# Side-chain swaps in a nanobody against a Parcubacteria ACT domain

The surface this nanobody covers, on an ACT domain-containing protein from the Parcubacteria group, combines a turn between two strands, a stretch running from a helix into a strand, and a neighbouring loop. Nothing here has been tested at the bench: all structures and effects on binding are computed.

Target: MTASLTIYTENKPAVIARIANLLRKRNISIEAIHADTKKMVARVYGAKASVIEIIAEFKDEHQCENVARQIERLINVLKVNSKIKF

Starting nanobody: EVQLVESGGGLVQAGGSLRLSCVASGIKIRNNHLAWYRQPPGNERDWVATIFLDDIGVADSVKGRFTVSRDNAKNTLYLQMNSLEPEDTATYYCWDLFYHIWGQGTLVTVSS

Predicted structure:
């Protein structure tokens, strides 16, 4: 199934690499990555965050939610929301 | 190696004031996003306020009553709480947002 992850991060050199490696270790194929440190920003818990959107293929909703929580625990990652795509 | 230690909690009557402190070690407060959260008894943690450089955010529920500040020389974050209400009763936590480090918490009890 295809789902999107909306990832709120501090813009640091290693953050994209850590996310990609987490997905790689779980054999999850990335279909698209969207990021722009000037245009894709939001405020979360009173902090300005960069937004990364990743579209990927997951086995099911459980895997997607589990991966979202695991990414959320990474250094420089503040929050992850997931949404199922059709 | 990185620690956040809160202090200054206690019992206070409604309408009173209290100042919480969060002493950081292993990080420099001026360079990090630091926040205050609170957990009311039997409830989930609520965001209270965040500071990073000159950027300050405060939750609507405490705006005008609570002020976040810092002393970079003492590596200490502060929360000034004024016009306290019984619903402000909670354990207050200091939090480094992006490093996922929490303090132990300090209990604030506001009596009516």
């Amino acid at each position: 199934m295809t789902a999107s992850l909306t990832i709120y991060t501090e813009n640091k050199p290693a953050v994209i690499a850590r996310i990609a490696n987490l997905l790689r270790k779980r054999n999850i194929s990335i279909e698209a990555i969207h990021a722009d440190t000037k245009k894709m920003v939001a405020r979360v818990y009173g902090a300005k965050a960069s937004v990364i959107e990743i579209i990927a293929e997951f086995k099911d909703e459980h895997q997607c939610e589990n991966v979202a929580r695991q990414i959320e625990r990474l250094i420089n990652v503040l929050k992850v929301n997931s949404k199922i795509k059709f | 190696e990185v620690q956040l230690v809160e202090s200054g909690g206690g019992l206070v009557q409604a309408g009173g004031s209290l100042r919480l402190s969060c002493v950081a070690s292993g990080i420099k407060i001026r360079n990090n996003h630091l926040a205050w959260y609170r957990q009311p008894p039997g409830n989930e943690r609520d965001w209270v306020a965040t500071i990073f450089l000159d950027d300050i955010g405060v939750a609507d529920s405490v705006k005008g009553r609570f002020t976040v500040s810092r002393d970079n020389a003492k590596n200490t974050l502060y929360l000034q709480m004024n016009s306290l209400e019984p619903e402000d009763t909670a354990t207050y936590y200091c939090w480094d947002l992006f490093y996922h480090i929490w303090g132990q918490g300090t209990l604030v009890t506001v009596s009516s």

Numbering is sequential along each chain, rather than by an antibody scheme. Initially, binder framework residues Y37 and W47 lie against target Y45, and CDR2 meets target R43, Y45 and G46. Binder H33 in CDR1 touches target E10, while CDR3 reaches target T9, E10, Y45 and the R73 to L78 stretch. Each round alters the working design, meaning the best so far.

## Round 1

Q: Is L97I+F98Y predicted to strengthen or weaken binding?

A: To weaken it greatly. In CDR3, binder L97 rests on target L78, while F98 touches target T9, E10, N76 and L78 and shares a backbone hydrogen bond with N76. The variant cannot be placed reliably. Either isoleucine's early branch or tyrosine's hydroxyl could disturb this packing.

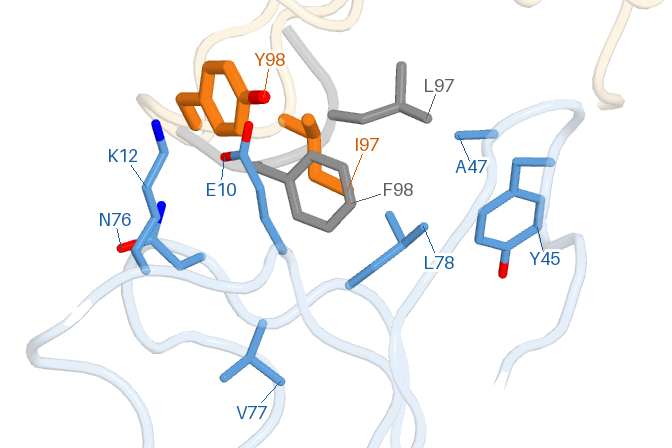
L97I+F98Y overlaid on the earlier pose near target E10, N76 and L78, with old side chains gray, new ones orange and target residues blue. Here and below, any dashes link polar atoms that lie close in one sampled model; some don't hold up in repeat predictions, and the text doesn't count them.

## Round 2

Q: Is T50L a predicted upgrade over the working design?

A: No, a steep downgrade. Binder T50 in CDR2 hydrogen-bonds to the backbone of target Y45 and sits against G46. Leucine is larger and has no hydroxyl, which may explain why no convincing complex emerges.

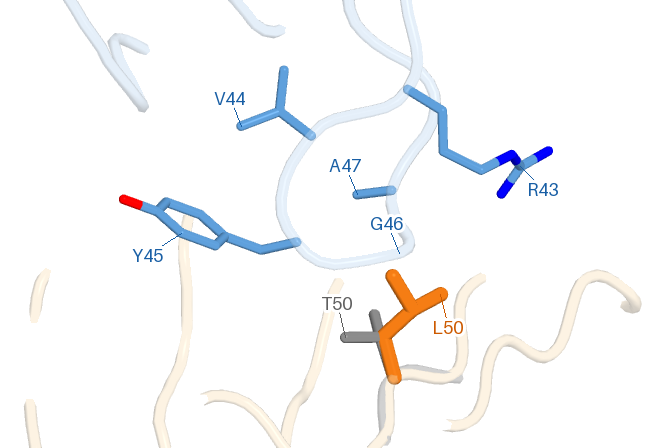
T50L overlaid on the earlier pose beside target Y45 and G46.

## Round 3

Q: Is predicted binding preserved with D55K?

A: No, it is sharply reduced. Binder D55 in CDR2 forms a salt bridge with target R43. Lysine reverses the charge, probably turning attraction into repulsion, and the pose becomes uncertain.

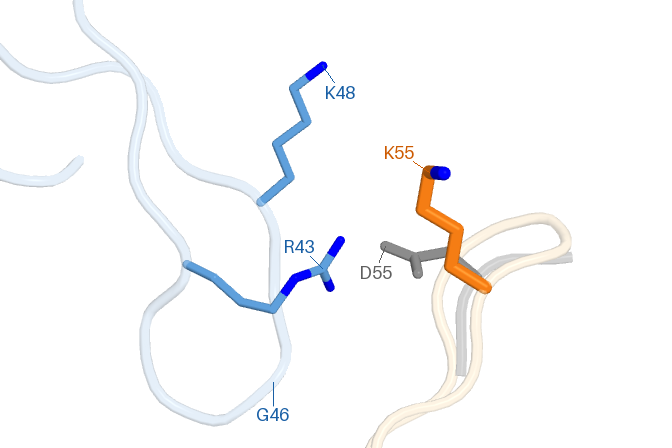
D55K overlaid on the earlier pose near target R43 and K48.

## Round 4

Q: I need a binder at least as good as the working design. Is W95H predicted to clear that bar?

A: Yes, and to surpass it. Binder W95 in CDR3 lies against target Y45 and L78, whereas histidine makes no consistent target contact. Binder L97 gains contact with Y45, and binder Y37 loses it. Removing the bulky ring may let CDR3 settle better, though the contacts alone do not explain the gain. W95H joins the working design.

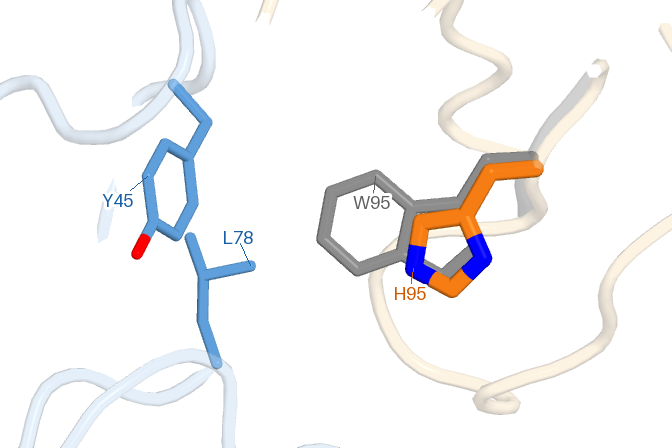
W95H beside target Y45 and L78.

## Round 5

Q: What is the predicted effect of G57A+Y99F on binding?

A: Neutral. In CDR2, binder G57 only grazes target G46, and alanine makes fuller contact. In CDR3, either ring at 99 rests on target I75, suggesting that the hydroxyl is dispensable. Neither swap is kept.

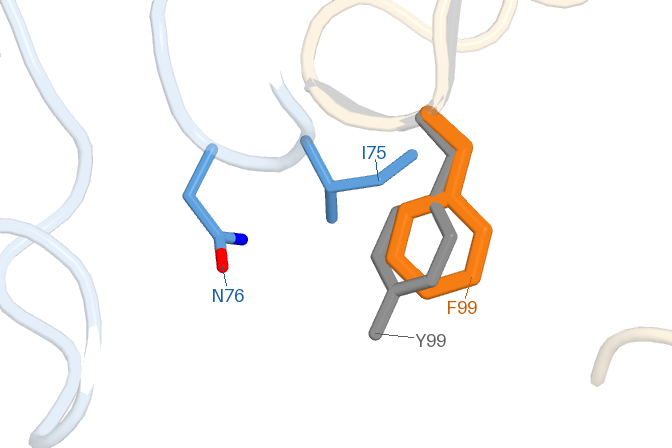
Y99F beside target I75 and N76.

## Round 6

Q: Is the target expected to be bound less tightly after F98Y?

A: Yes, far less tightly. Binder F98 sits among target T9, E10, N76 and L78, and with tyrosine no dependable pose is found. The added hydroxyl may lack room or a suitable partner. This swap could account for round 1, leaving L97I unresolved.

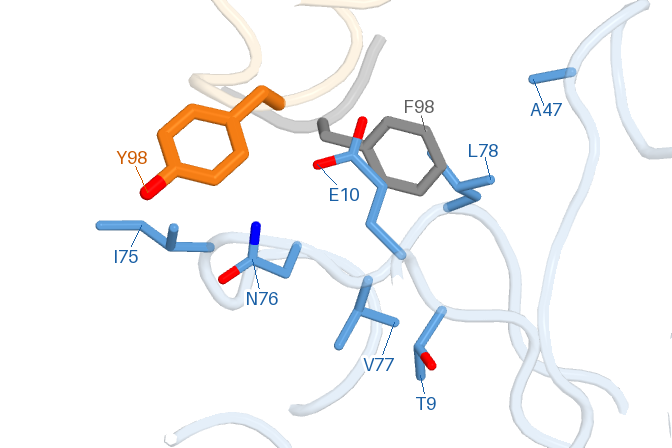
F98Y among target T9, E10, N76 and L78.

## Round 7

Q: Is D55S predicted to strengthen or weaken binding?

A: To weaken it. Binder D55's salt bridge to target R43 gives way to a glancing contact. Serine is polar but short and uncharged, so it probably cannot hold the arginine.

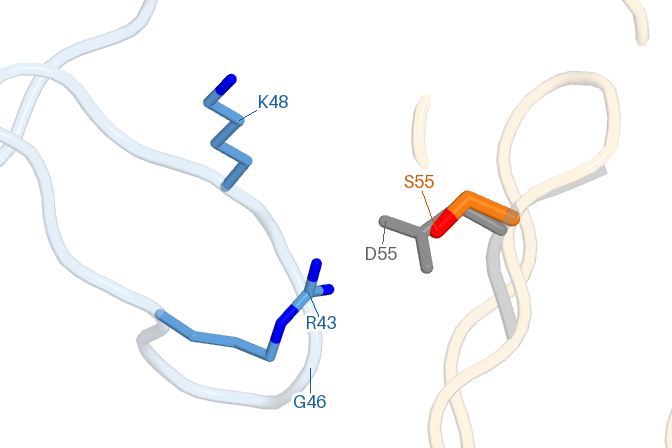
D55S near target R43 and K48.

## Round 8

Q: Is G57S+L97F an upgrade for predicted binding?

A: No, a major downgrade. Binder G57 brushes target G46, and L97 now lies against target Y45 and L78. Both swaps add bulk, and the variant has no trustworthy placement. This round cannot separate their effects.

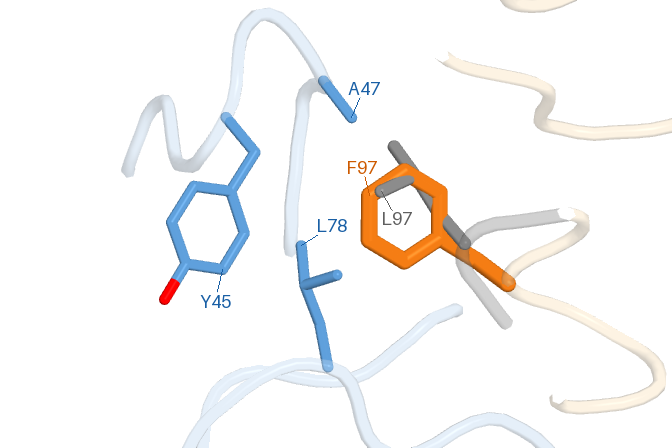
L97F overlaid on the earlier pose near target Y45 and L78.

## Round 9

Q: Does L97F alone preserve predicted binding?

A: No, it falls steeply. Binder L97's fit against target Y45 and L78 gives way to an uncertain pose. A rigid ring may be too large here, so hydrophobicity alone seems insufficient. Round 8 needs no contribution from G57S to explain it.

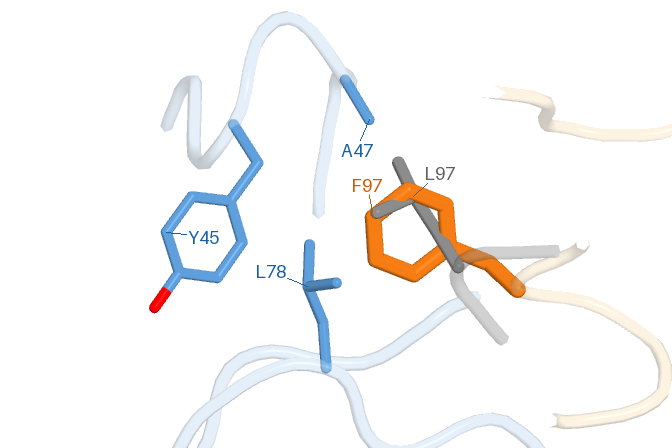
L97F alone, overlaid on the earlier pose by target Y45, A47 and L78.

## Round 10

Q: Is Y99I+H100K expected to at least match the working design?

A: No, it falls far short. Binder Y99 covers target I75, while H100 in CDR3 touches target R73 and hydrogen-bonds to the backbone of E72, L74 and V77. The variant is not docked convincingly. Flexible lysine may fail to reproduce those bonds, but losing the ring at 99 could also matter.

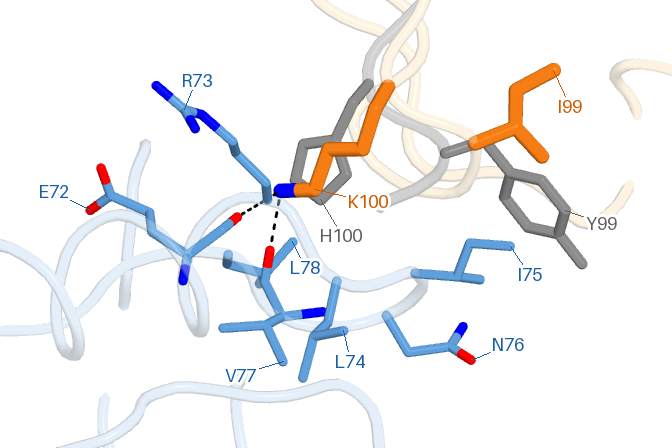
Y99I+H100K along target E72 to L78.

## Round 11

Q: What is T50V's predicted effect on binding?

A: Strongly negative. Valine nearly matches binder T50 in shape but lacks a hydroxyl to bond with the backbone of target Y45. No reliable pose remains. Together with T50L, this points to the hydrogen bond as the likely requirement.

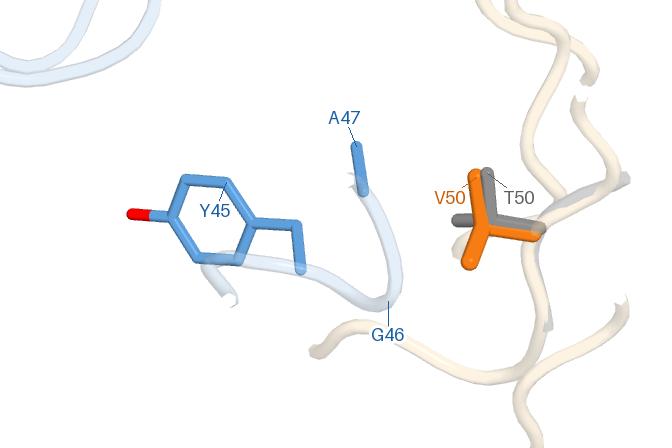
T50V overlaid on the earlier pose beside target Y45 and G46.

## Round 12

Q: Will T50S+H100D loosen predicted binding?

A: Yes, greatly. Serine keeps the hydroxyl that binder T50 offers target Y45 but drops the methyl. Aspartate, replacing binder H100, cannot normally donate hydrogen bonds to the backbone around target L74. The complex is left in doubt, and either swap could be responsible.

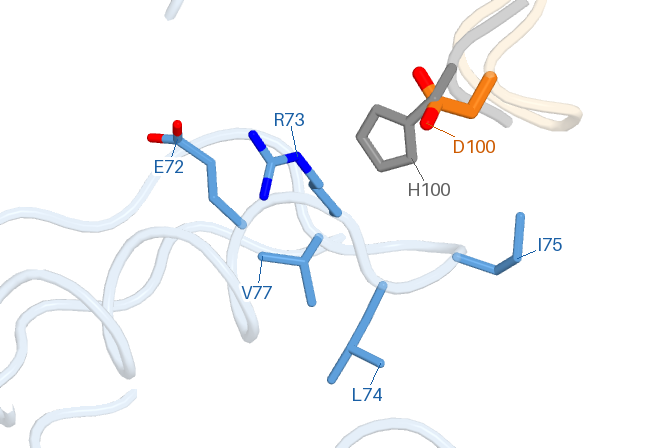
H100D overlaid on the earlier pose near target E72, R73, L74 and V77.

## Round 13

Q: Is D55A+Y99H predicted to strengthen or weaken binding?

A: To weaken it. Alanine at binder 55 gives up the salt bridge to target R43 and finds no lasting contact, while histidine at 99 still rests on target I75. The missing charge is a plausible cause, given D55S, but Y99H may contribute.

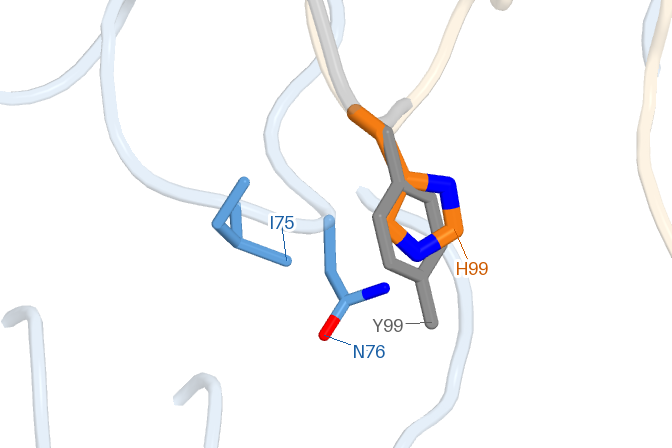
Y99H beside target I75 and N76.

## Round 14

Q: Is D55W+L97V a predicted upgrade?

A: No, a severe downgrade. Tryptophan replaces the binder's partner for target R43 with a bulky neutral ring, and valine shortens the side chain lying on target Y45 and L78. No credible pose results, and the cause cannot be assigned to one swap.

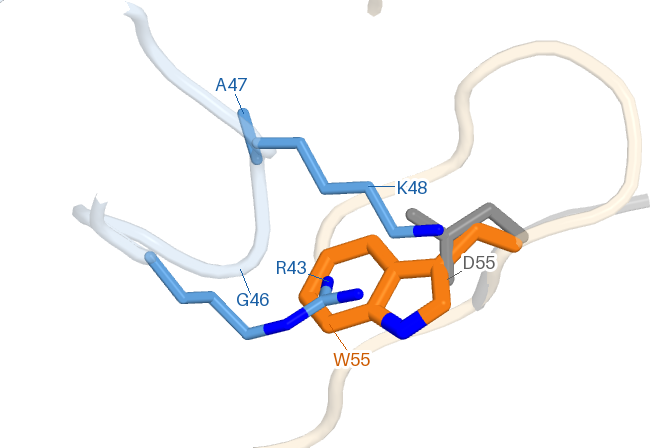
D55W overlaid on the earlier pose near target R43, G46 and K48.

## Round 15

Q: Is binding expected to survive T50L+F98L?

A: No, it is greatly reduced. The binder loses the hydroxyl facing target Y45 and the ring between target E10 and L78, and its placement becomes unreliable. T50L alone does similar damage in round 2, so little can be learned about F98L.

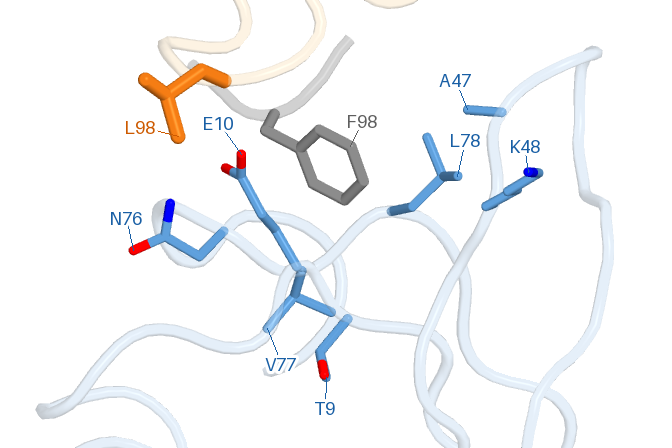
F98L overlaid on the earlier pose near target E10, N76 and L78.

## Round 16

Q: Does F98I reach the working design's level of predicted binding?

A: No, it falls short. Isoleucine at binder 98 keeps contact with target E10 and the backbone bond to N76, but no longer reaches T9 or L78. Binder L97 also leaves L78, while binder H33 gains packing and a hydrogen bond with E10. These gains apparently do not offset the losses.

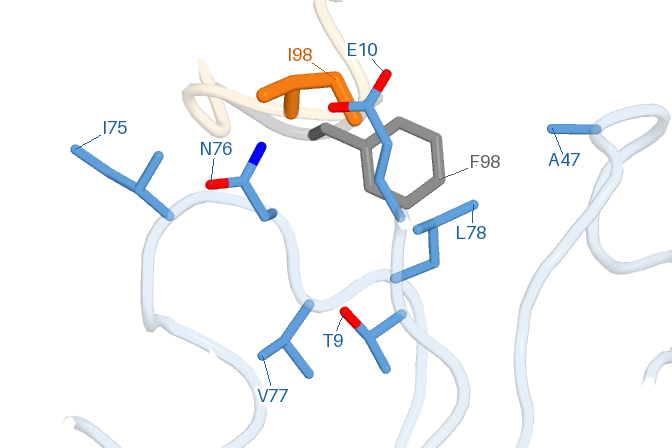
F98I among target T9, E10, N76 and L78.

## Round 17

Q: What does D55N do to predicted binding?

A: It lowers it drastically. Asparagine resembles binder D55 in size but has no charge to pair with target R43, and the pose is no longer dependable. Charge again seems important, though the contacts do not explain why asparagine fares worse than serine.

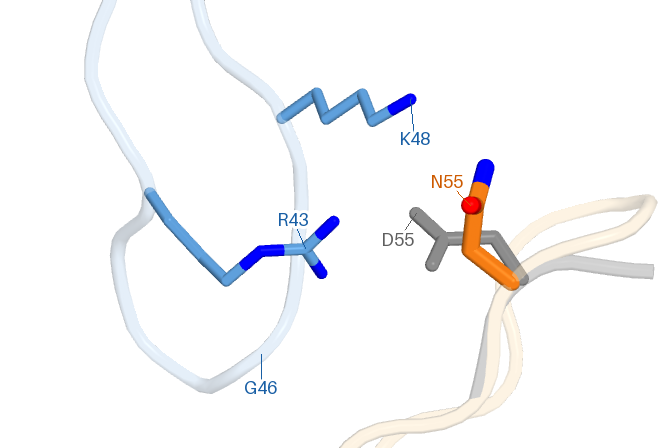
D55N overlaid on the earlier pose near target R43 and K48.

## Round 18

Q: Is the target predicted to be bound less tightly after H33Y+Y99F?

A: Yes, less tightly. Binder 33 in CDR1 touches target A47 before and after, and binder 99 stays on target I75, so the contacts offer no explanation. Y99F's part in the neutral round 5 casts suspicion on H33Y without isolating it.

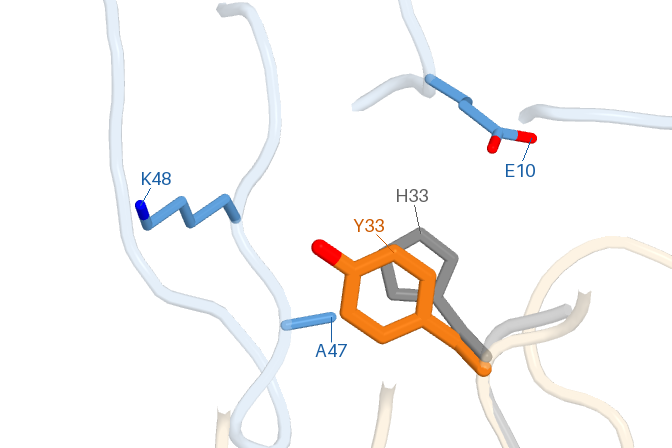
H33Y near target E10, A47 and K48.

## Round 19

Q: Is F98S+Y99F predicted to strengthen or weaken binding?

A: To strengthen it. Serine at binder 98 trades the ring's packing for a hydrogen bond to target E10 and keeps the backbone bond to N76. Binder F99 stays on target I75. Elsewhere in the binder, H33 gains packing and a hydrogen bond with E10, Y37 regains Y45, and L97 loses L78.

A small hydroxyl-bearing residue may suit the glutamate. The H33 bond seems insufficient by itself, since F98I also brings it. Neither swap is tested alone, so the credit belongs to the pair, and both are kept.

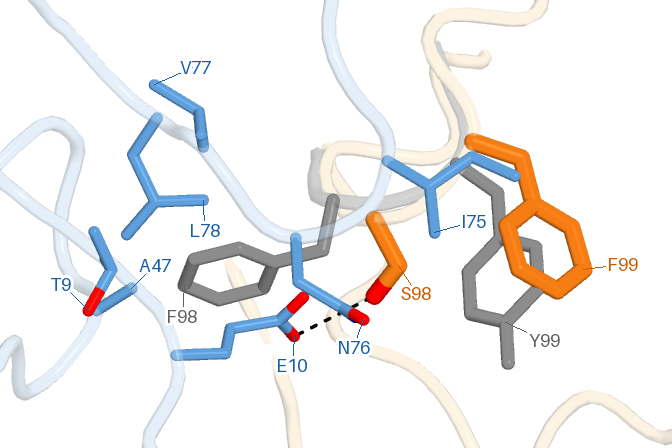
F98S+Y99F near target E10, I75 and N76.

## What this target wants

The best design overall carries W95H+F98S+Y99F. Its modelled interface is confident, and it is predicted to bind far better than the starting nanobody.

Final nanobody: EVQLVESGGGLVQAGGSLRLSCVASGIKIRNNHLAWYRQPPGNERDWVATIFLDDIGVADSVKGRFTVSRDNAKNTLYLQMNSLEPEDTATYYCHDLSFHIWGQGTLVTVSS

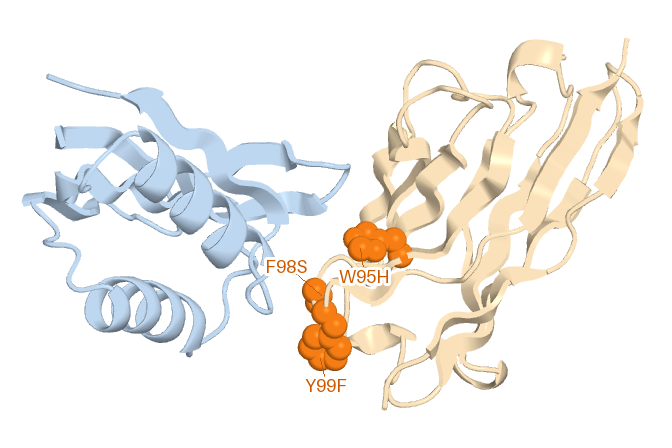
The whole final complex, with the target pale blue, the binder pale orange and side chains that differ from the start as orange spheres.

Around the target's turn, the predictions favor threonine at binder 50, bonding to the Y45 backbone, and aspartate at 55, pairing with R43 and touching K48. Binder Y37, W47 and L97 surround target Y45, although the two framework residues are never varied. At 95, histidine is preferred to tryptophan despite making no steady contact.

Target E10 takes hydrogen bonds from binder H33 and S98 in the favored design, where the backbone at 98 also bonds to target N76. A ring at binder 99 covers target I75, and binder H100 bonds to the backbone of target E72, L74 and V77. Histidine there seems worth keeping, though it is only ever replaced alongside another swap.

The predictions argue against nonpolar replacements at binder 50, removing or reversing the charge at 55, phenylalanine at 97, and tyrosine or isoleucine at 98. Overall, they favor well-placed polar partners and moderate bulk in CDR3 over simply burying more hydrophobic surface.